# Designing a minibinder for a response regulator receiver protein

The target is a response regulator receiver protein from Sphingobacteriaceae.

Target sequence: MKTQILIVDDDLSILKLLNFILSKDYDLVVKNSGLEALSWLEEGNDPGLVISDLQMPYIDGLTFVRNLKISGFYKDTPIIVLSGADNLNELVAEMPFTINAHLKKPFNPAALKTAITQVLNIYDSTEYTN

Starting binder sequence: PTAKEIFRERVLAWLEENPEFAESLKEYMDDFIAFGNILVESVARMRGIEVEKDSEYEYNRLLQEYWFVVADVLEEIEEANQ

Co-folded model of the target and the binder:
């Protein structure tokens, strides 16, 4: 069964590209706004990983990620930030919570696939401590 | 010519020589990655993009364009086979 990944980004071209690259390996749910992503999660969905942009209209990605981290249900869900923010490293360093990885846009698709594998394998490997 | 036009011409020619690659992106993903690295590096060099500077931004932009082209071409081939 494929790991389900929720992808939140208001750039439809990025959503199309990520769907093209990742859908063979993962079960993708793409949402083009933080509001639609929150609505989908409120339906009781439980993705194995969230990939979120930070620069989105209405509900920005920092607010969206913060909402996940303070929730009792999603606080341990792995999060990768994929953002074009010029100050992404500074934004991540200033977060009052931890995310699992971050990459700048424009991104190297191979690096994103590697980041996903590493985040998911670290999560799984903590359950197989022989 | 634009990077998009170069990538499209080269991807089409490459898939003509290797038609099995168009049948399964997942099975041949490493081949698309390797071809893309070669092609993107060639275009980057023609444009004077130097790897030692802050060239990851421009290099990654070319990589994204390459992948958009691959997606478009594979969709066109699939539609033509229908």
């Amino acid at each position: 069964m494929k790991t389900q990944i929720l992808i939140v980004d208001d750039d439809l071209s990025i959503l199309k590209l990520l769907n093209f690259i990742l859908s063979k390996d993962y079960d993708l749910v793409v949402k083009n706004s933080g509001l639609e992503a929150l609505s989908w999660l409120e339906e009781g969905n439980d993705p194995g990983l969230v990939i979120s942009d930070l620069q989105m209209p209405y509900i920005d990605g920092l607010t969206f990620v913060r909402n996940l981290k303070i929730s009792g249900f999603y606080k341990d869900t792995p999060i990768i930030v994929l953002s074009g923010a010029d100050n992404l490293n500074e934004l991540v360093a200033e977060m009052p919570f931890t995310i699992n990885a971050h990459l700048k846009k424009p991104f190297n698709p191979a690096a994103l696939k590697t980041a996903i594998t590493q985040v998911l394998n670290i999560y799984d490997s903590t359950e197989y401590t022989n | 010519p634009t990077a998009k036009e170069i990538f499209r011409e080269r991807v089409l020619a490459w898939l003509e020589e290797n038609p099995e690659f168009a049948e399964s992106l997942k099975e041949y993903m490493d081949d698309f990655i390797a071809f893309g690295n070669i092609l993107v590096e060639s275009v980057a060099r023609m444009r004077g993009i130097e790897v030692e500077k802050d060239s990851e931004y421009e290099y990654n932009r070319l990589l994204q364009e390459y992948w958009f082209v691959v997606a478009d071409v594979l969709e066109e081939i699939e539609e033509a086979n229908q």

Every structure and binding outcome here is predicted by computation, and none is measured in a laboratory.

## The target's helix around Leu17 and loop around Pro106

Problem: The binder's Leu63 rests against the target's Asn108, and its Ala71 against the target's Phe20. Could you check whether L63F with A71M gives the target a stronger predicted partner than the starting design?

Solution: No, a weaker one is predicted, and the start remains the running best. The variant cannot be placed reliably on the target, so contacts cannot tell us which replacement is responsible.

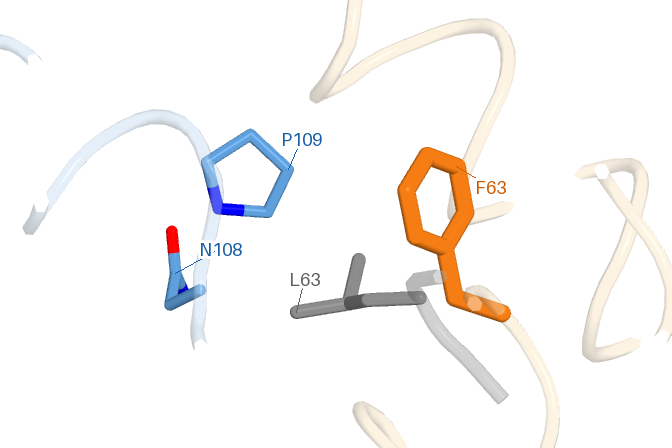
L63F beside the target's Asn108 and Pro109, with the old side chain gray, the new one orange and target residues blue. Only one of the repeated predictions is pictured each time, with dashes for its possible hydrogen bonds; the discussion ignores those that don't recur across predictions.

Problem: True or false: A71L alone, enlarging the binder's small side chain against the target's Phe20, weakens predicted binding.

Solution: False, predicted binding strengthens, and A71L is carried forward. From the binder's fourth helix, Leu71 reaches the target's Lys16 and Leu17 as well as Phe20. Covering more nonpolar surface probably outweighs the loss of two polar links: binder Lys26's salt bridge to target Asp25, and binder Gln64's hydrogen bond to the backbone of target Phe107.

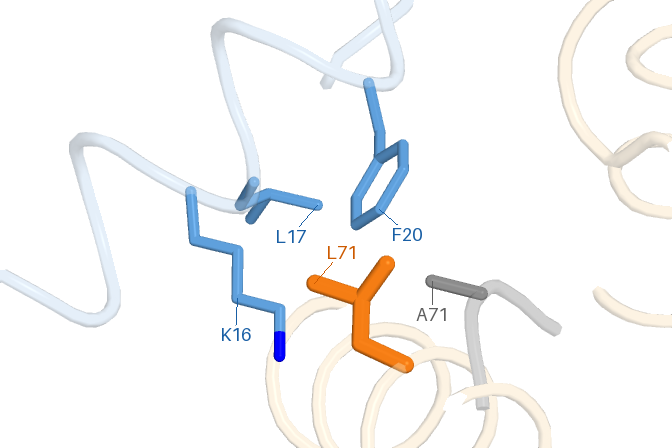
A71L beside the target's Lys16, Leu17 and Phe20.

Problem: The binder's Arg61 now grazes the target's Pro106, and its Trp67 lies against the target's Leu17. Would you expect R61A with W67L to destabilise the complex?

Solution: Yes, the complex is predicted to be less stable. Ala61 meets Pro106, but Leu67 only brushes the target's Leu17 and Pro109. The binder's third helix gains contacts, though its Leu25 leaves target Phe20. Looser packing may contribute, but neither replacement is tested alone here.

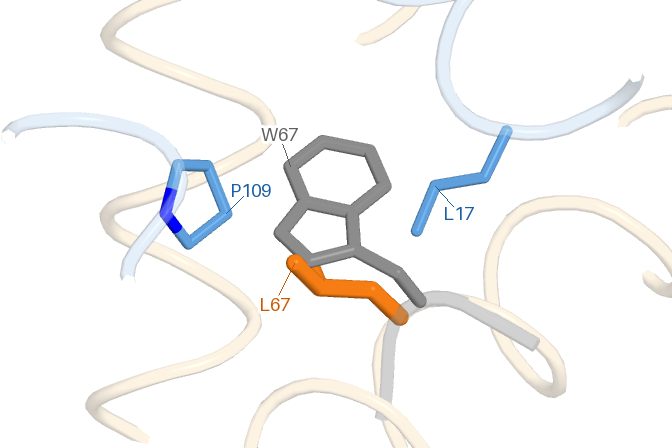
W67L beside the target's Leu17 and Pro109.

Problem: The binder's Lys26 skims the target's Ser23 and Lys24. Binder Asn60 hydrogen-bonds to the backbone of target Pro106 and nestles against Pro106, Phe107 and Asn108. Does K26Q with N60Y make a stronger predicted partner than the running best?

Solution: No, a far weaker one is predicted, with no dependable bound arrangement. A bulky tyrosine may fit poorly where a compact amide meets the loop backbone, although K26Q could share the blame.

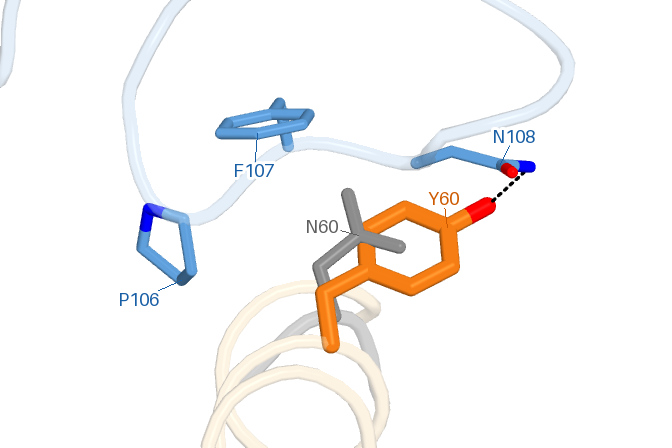
N60Y beside the target's Pro106, Phe107 and Asn108.

Problem: The binder's Asn60 holds that loop, while its Leu71 spans the target's Lys16, Leu17 and Phe20. True or false: N60S with L71V weakens predicted binding.

Solution: True, modelled binding is weaker. Val71 keeps the same neighbours and binder Trp67 gains target Pro109, but Ser60 touches only Pro106, without the hydrogen bond. Either shorter side chain could be filling its site less well.

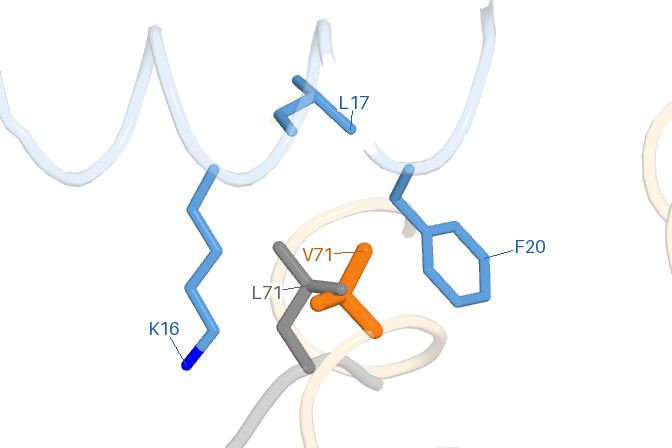
L71V beside the target's Lys16, Leu17 and Phe20.

Problem: The binder's Phe35, in the third helix, and Glu65, in the fourth, make no lasting contact with the target. Would you expect F35H with E65L to destabilise the complex?

Solution: Yes, the computed complex is less stable. Neither new residue engages the target, so contacts do not explain the result.

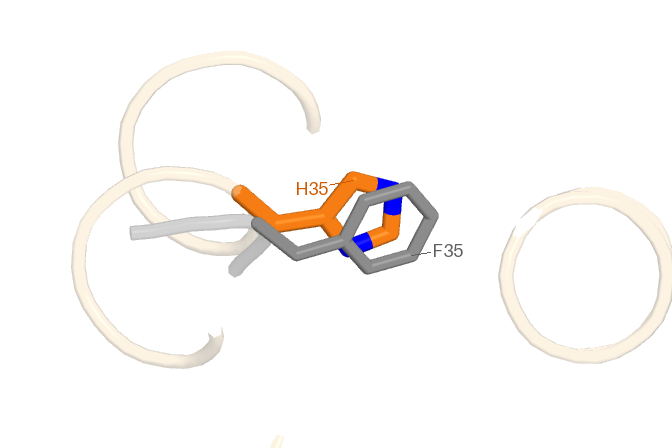
F35H, with no target residue close enough to be drawn.

## The binder's fourth helix and its neighbours

Problem: The running best still carries only A71L, with Leu71 against the target's Lys16, Leu17 and Phe20. Can you work out whether L71F gives the target a stronger predicted partner?

Solution: No, a far weaker one is predicted, and its placement is uncertain. Phenylalanine is hydrophobic too, so the likely trouble is the shape of its broad, rigid ring.

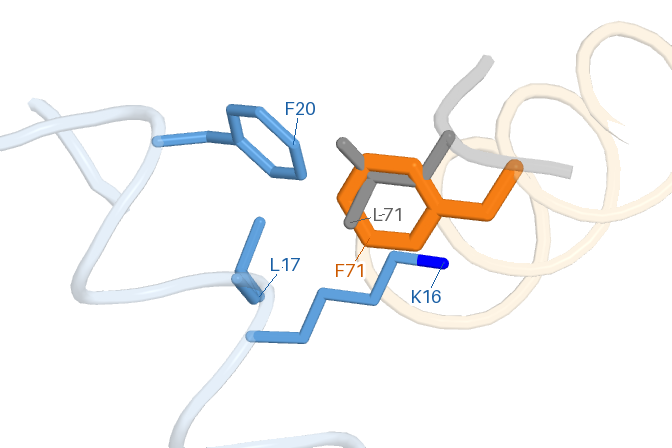
L71F beside the target's Lys16, Leu17 and Phe20.

Problem: The binder's Asn60 and Gln64 both touch the target's Pro106, with Asn60 hydrogen-bonded to its backbone. True or false: N60M with Q64I weakens predicted binding.

Solution: True, predicted binding is far weaker, and no trustworthy complex emerges. Neither new side chain can replace that hydrogen bond, which may leave a polar backbone group unsatisfied. The two effects cannot be separated.

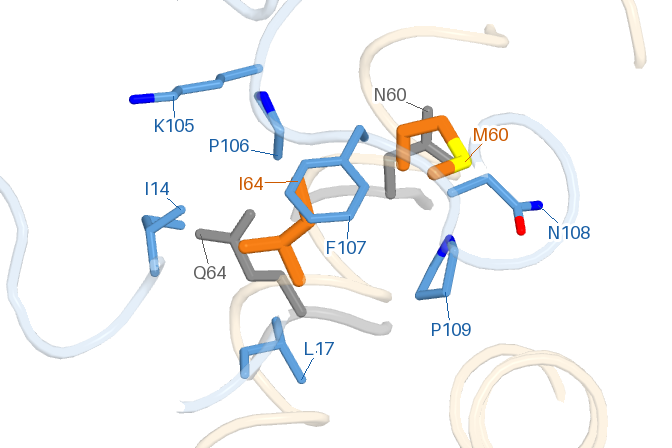
N60M and Q64I laid onto the earlier design's pose, near the target's Ile14, Leu17 and Lys105 through Pro109.

Problem: Would you expect L71H, replacing the binder leucine that covers the target's Lys16, Leu17 and Phe20, to destabilise the complex?

Solution: Yes, lower stability is predicted, with no clear binding position. A polar ring probably suits this largely nonpolar patch less well than leucine does.

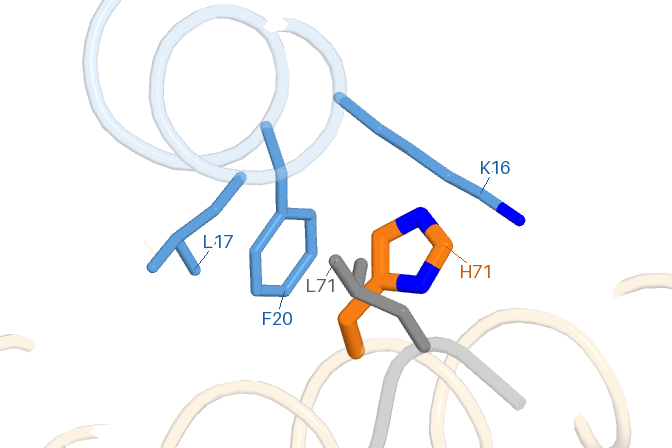
L71H beside the target's Lys16, Leu17 and Phe20.

Problem: The binder's Leu25 leans on the target's Phe20, and its Gln64 on the target's Pro106. Does L25F with Q64D offer a stronger predicted partner than the running best?

Solution: No, the prediction is a much weaker one, without a reliable structure to inspect. Crowding near Phe20 and a negative charge beside Pro106 are both plausible causes.

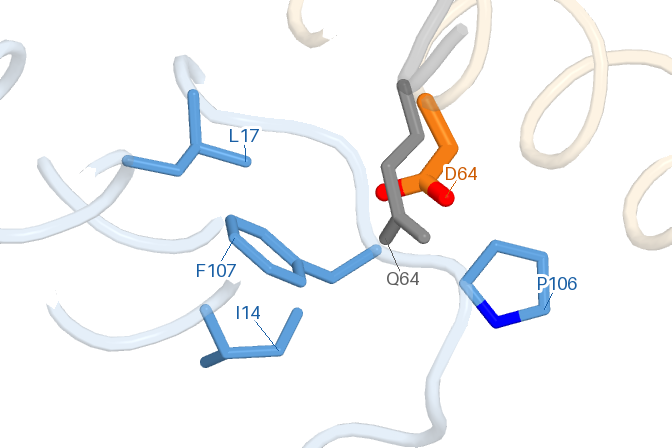
Q64D beside the target's Ile14, Leu17, Pro106 and Phe107.

Problem: True or false: L71Q, putting an amide where the binder's leucine meets the target's Lys16, Leu17 and Phe20, weakens predicted binding.

Solution: True, computed binding is far weaker, and the variant finds no convincing seat. Glutamine is close to leucine in size, which suggests that this site needs nonpolar character as well as fit.

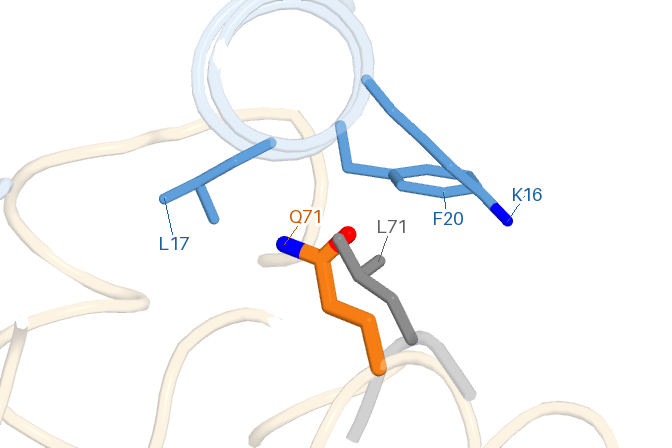
L71Q laid onto the earlier design's pose, beside the target's Lys16, Leu17 and Phe20.

Problem: L71W exchanges the same binder leucine, on the same target patch, for the largest aromatic side chain. Would you expect it to destabilise the complex?

Solution: Yes, a large loss of stability is predicted, and the bound geometry is unresolved. As with phenylalanine, the ring system is probably too bulky to let the surrounding surfaces meet.

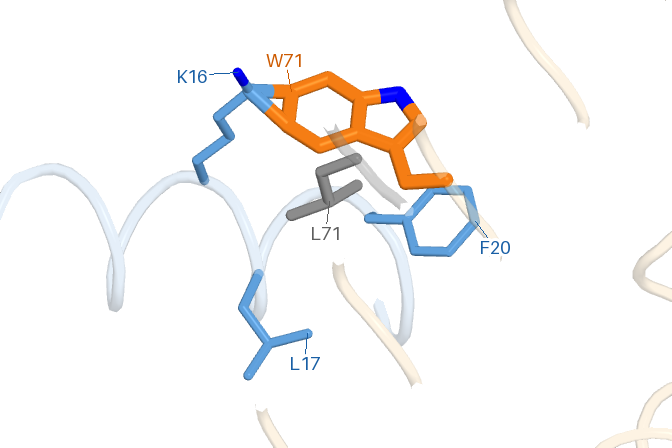
L71W beside the target's Lys16, Leu17 and Phe20.

## The binder's third and fourth helices and the stretch between them

Problem: In the binder's third helix, Leu25 touches the target's Phe20, and Met29 touches the target's Phe20 and Ile21. Could you check whether L25P with M29A makes a stronger predicted partner than the running best?

Solution: Yes, a far stronger one is predicted, and both replacements join A71L. Pro25 stays against Phe20, while Ala29 only grazes Phe20 and Ile21. Binder Lys26 now meets Phe20, binder Glu27 forms a backbone hydrogen bond with target Lys24, and binder Trp67 reaches target Pro109. The binder's Asn60 and Phe68 let go of the target's Asn108 and Leu17, respectively. Smaller side chains, or proline's constrained backbone, may let the helix settle differently, but neither replacement earns the credit alone.

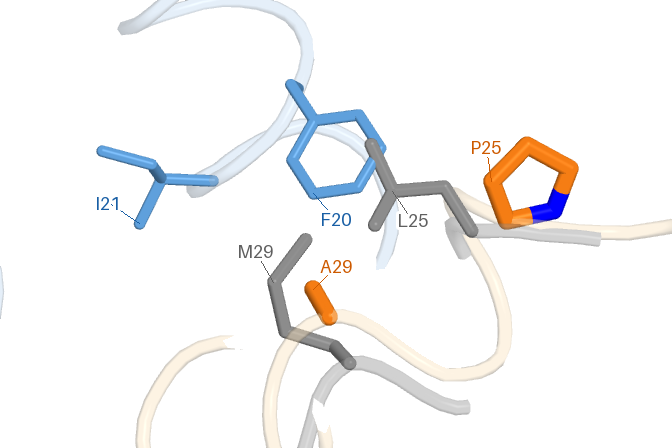
M29A and L25P beside the target's Phe20 and Ile21.

Problem: Asp54 sits in a binder loop with no persistent target contact. True or false: D54A weakens predicted binding.

Solution: False; predicted binding barely shifts, and the replacement is not kept. Binder Asn60 regains target Asn108, but Ala54 stays clear of the target, which is probably why losing the charge matters little.

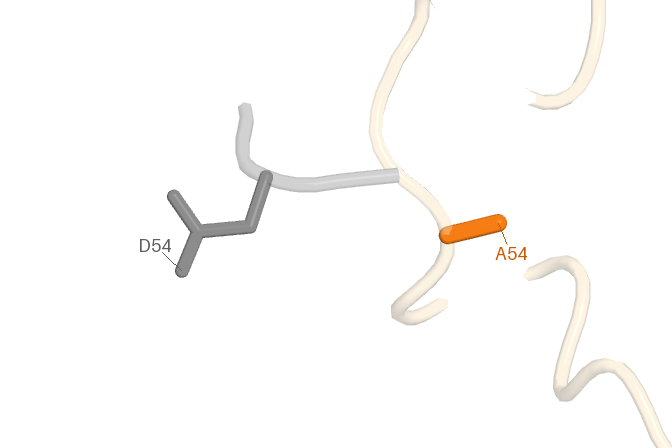
D54A, with the old binder laid onto the new pose and no target residue close enough to be drawn.

Problem: The binder's Trp67 now lies against the target's Leu17, Phe20 and Pro109. Would you expect W67L alone to destabilise the complex?

Solution: No, the complex is predicted to be more stable, and W67L is carried forward. Leu67 keeps only Leu17. The binder's Ala29, Ile33 and Asn60 settle against the target's Phe20, Ile21 and Asn108, respectively, while its Pro25 and Lys26 ease off Phe20 and its Leu63 leaves Asn108. Removing bulk may let neighbouring residues fit better. The earlier variant with W67L also had R61A and lacked L25P and M29A, so either difference could explain its opposite outcome.

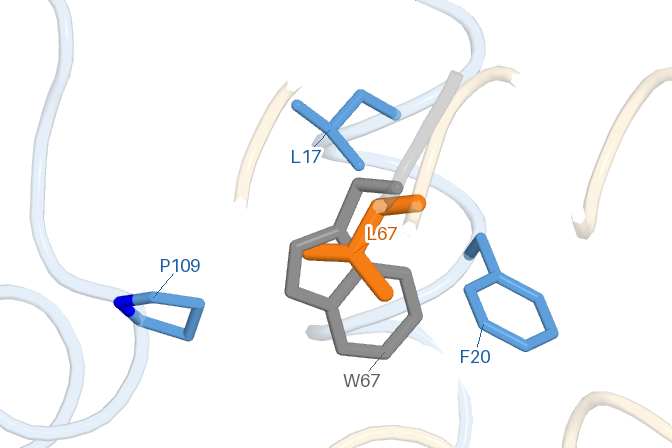
W67L beside the target's Leu17, Phe20 and Pro109.

Problem: The binder's Ala44 has no regular target partner, and its Tyr57 rests on the target's Pro106. Does A44L with Y57H give a stronger predicted partner than the running best?

Solution: No, a roughly equivalent one is predicted, and neither is kept. Leu44 remains off the interface and His57 still meets Pro106, suggesting that either ring can serve there.

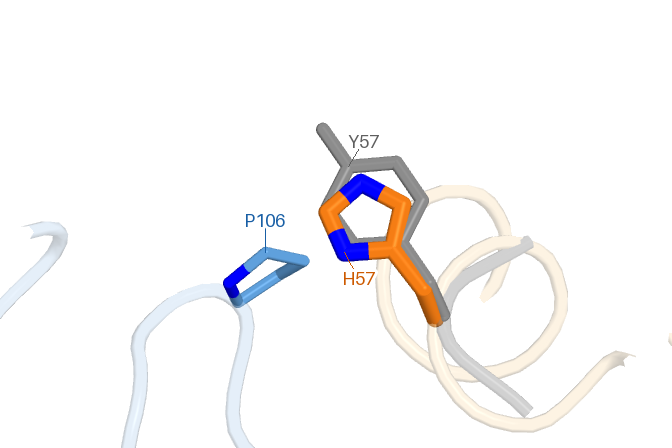
Y57H beside the target's Pro106.

## The target's helical face from Ser13 to Ile21

Problem: The binder's Phe32 touches the target's Phe20, and its Leu71 covers the target's Lys16, Leu17 and Phe20. True or false: F32M with L71W weakens predicted binding.

Solution: True, modelled binding is far weaker. Met32 keeps Phe20, but Trp71 holds only Lys16. The binder's Val70 and Leu74 lose Phe20, and its Gln64 shifts from target Pro106 to Leu17. Tryptophan may wedge the fourth helix away, consistent with L71W alone, though F32M could contribute.

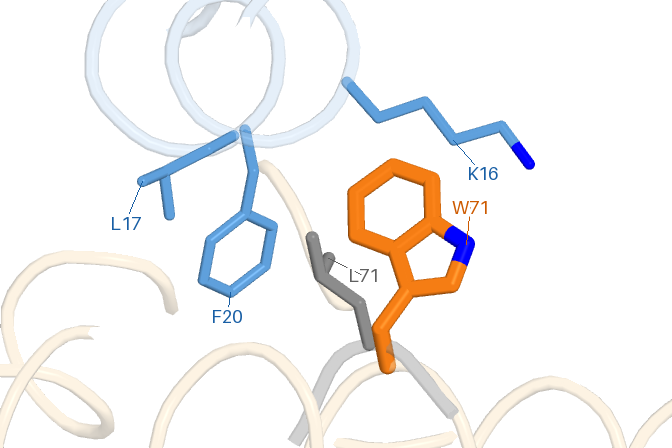
L71W beside the target's Lys16, Leu17 and Phe20.

Problem: The binder's Ala29 sits against the target's Phe20, and its Leu67 against the target's Leu17. Would you expect A29G with L67A to destabilise the complex?

Solution: Yes, predicted stability falls. Gly29 loses steady contact and Ala67 still touches Leu17, while the binder's Pro25 and Leu63 regain the target's Phe20 and Asn108, respectively. This further trimming may remove useful nonpolar surface, and glycine also tends to loosen helices.

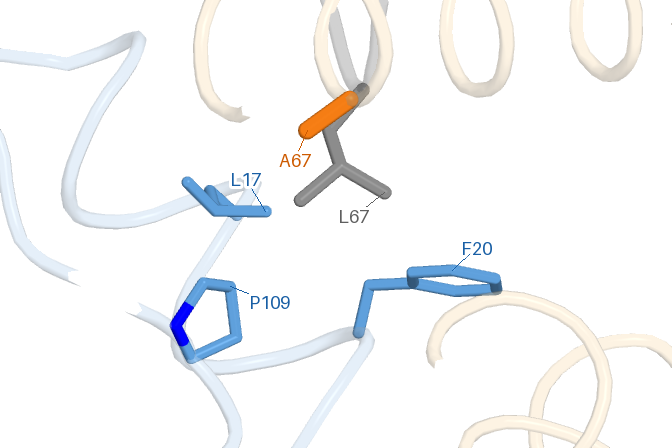
L67A beside the target's Leu17, Phe20 and Pro109.

Problem: The binder's Pro25 lightly brushes the target's Phe20, while its Phe68 covers the target's Ser13 and Leu17. Can you tell whether P25M with F68V makes a stronger predicted partner than the running best?

Solution: It makes a far weaker one in the prediction. Met25 hardly reaches Phe20, and Val68 only skims Ser13. Binder Glu27 loses its hydrogen bond to target Lys24, and binder Gln64 leaves target Pro106. Binder Ala29 slides from Phe20 to target Ile21, and binder Phe32 picks up Leu17 and Ile21. Both the missing ring and a shifted third helix could be responsible.

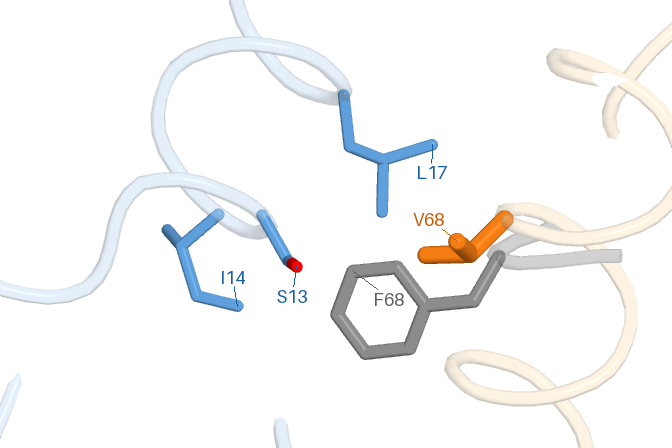
F68V beside the target's Ser13, Ile14 and Leu17.

## The whole interface

The overall best design carries L25P, M29A, W67L and A71L. It is predicted to bind far better than the start, through a confidently modelled interface.

Final binder sequence: PTAKEIFRERVLAWLEENPEFAESPKEYADDFIAFGNILVESVARMRGIEVEKDSEYEYNRLLQEYLFVVLDVLEEIEEANQ

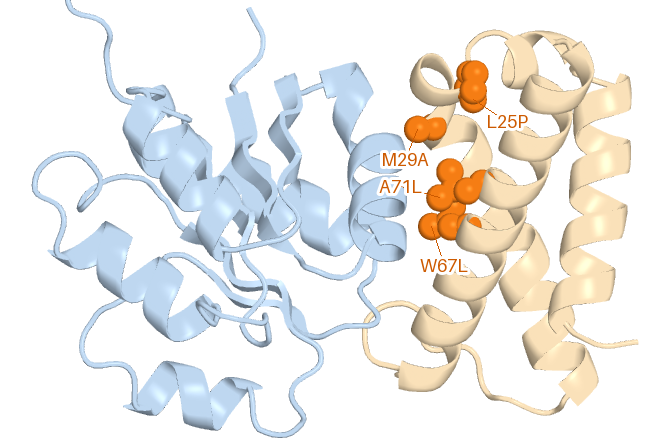
The whole final complex, with the target pale blue, the binder pale orange and side chains that differ from the start as orange spheres.

The predictions favor a close nonpolar fit over the target's Leu17, Phe20 and Ile21, supplied by the binder's Ala29, Phe32, Ile33, Leu67, Phe68, Val70, Leu71 and Leu74. The clearest preference is for leucine at binder position 71. Proline at 25 and alanine at 29 are favored as a pair, and alongside them leucine is preferred to tryptophan at 67.

The binder's Tyr57, Asn60, Leu63 and Gln64 line the target from Pro106 to Pro109. Keeping amides at binder positions 60 and 64, like keeping the ring at 68, appears favored, though only paired replacements support this. The binder's Asp30 and Glu75 add modelled salt bridges to the target's Lys113 and Lys16, respectively, which no variant tests.

The predictions argue against aromatic or polar side chains at binder position 71, against shrinking 29 and 67 together to glycine and alanine, and against assuming that a larger hydrophobic residue will fit better.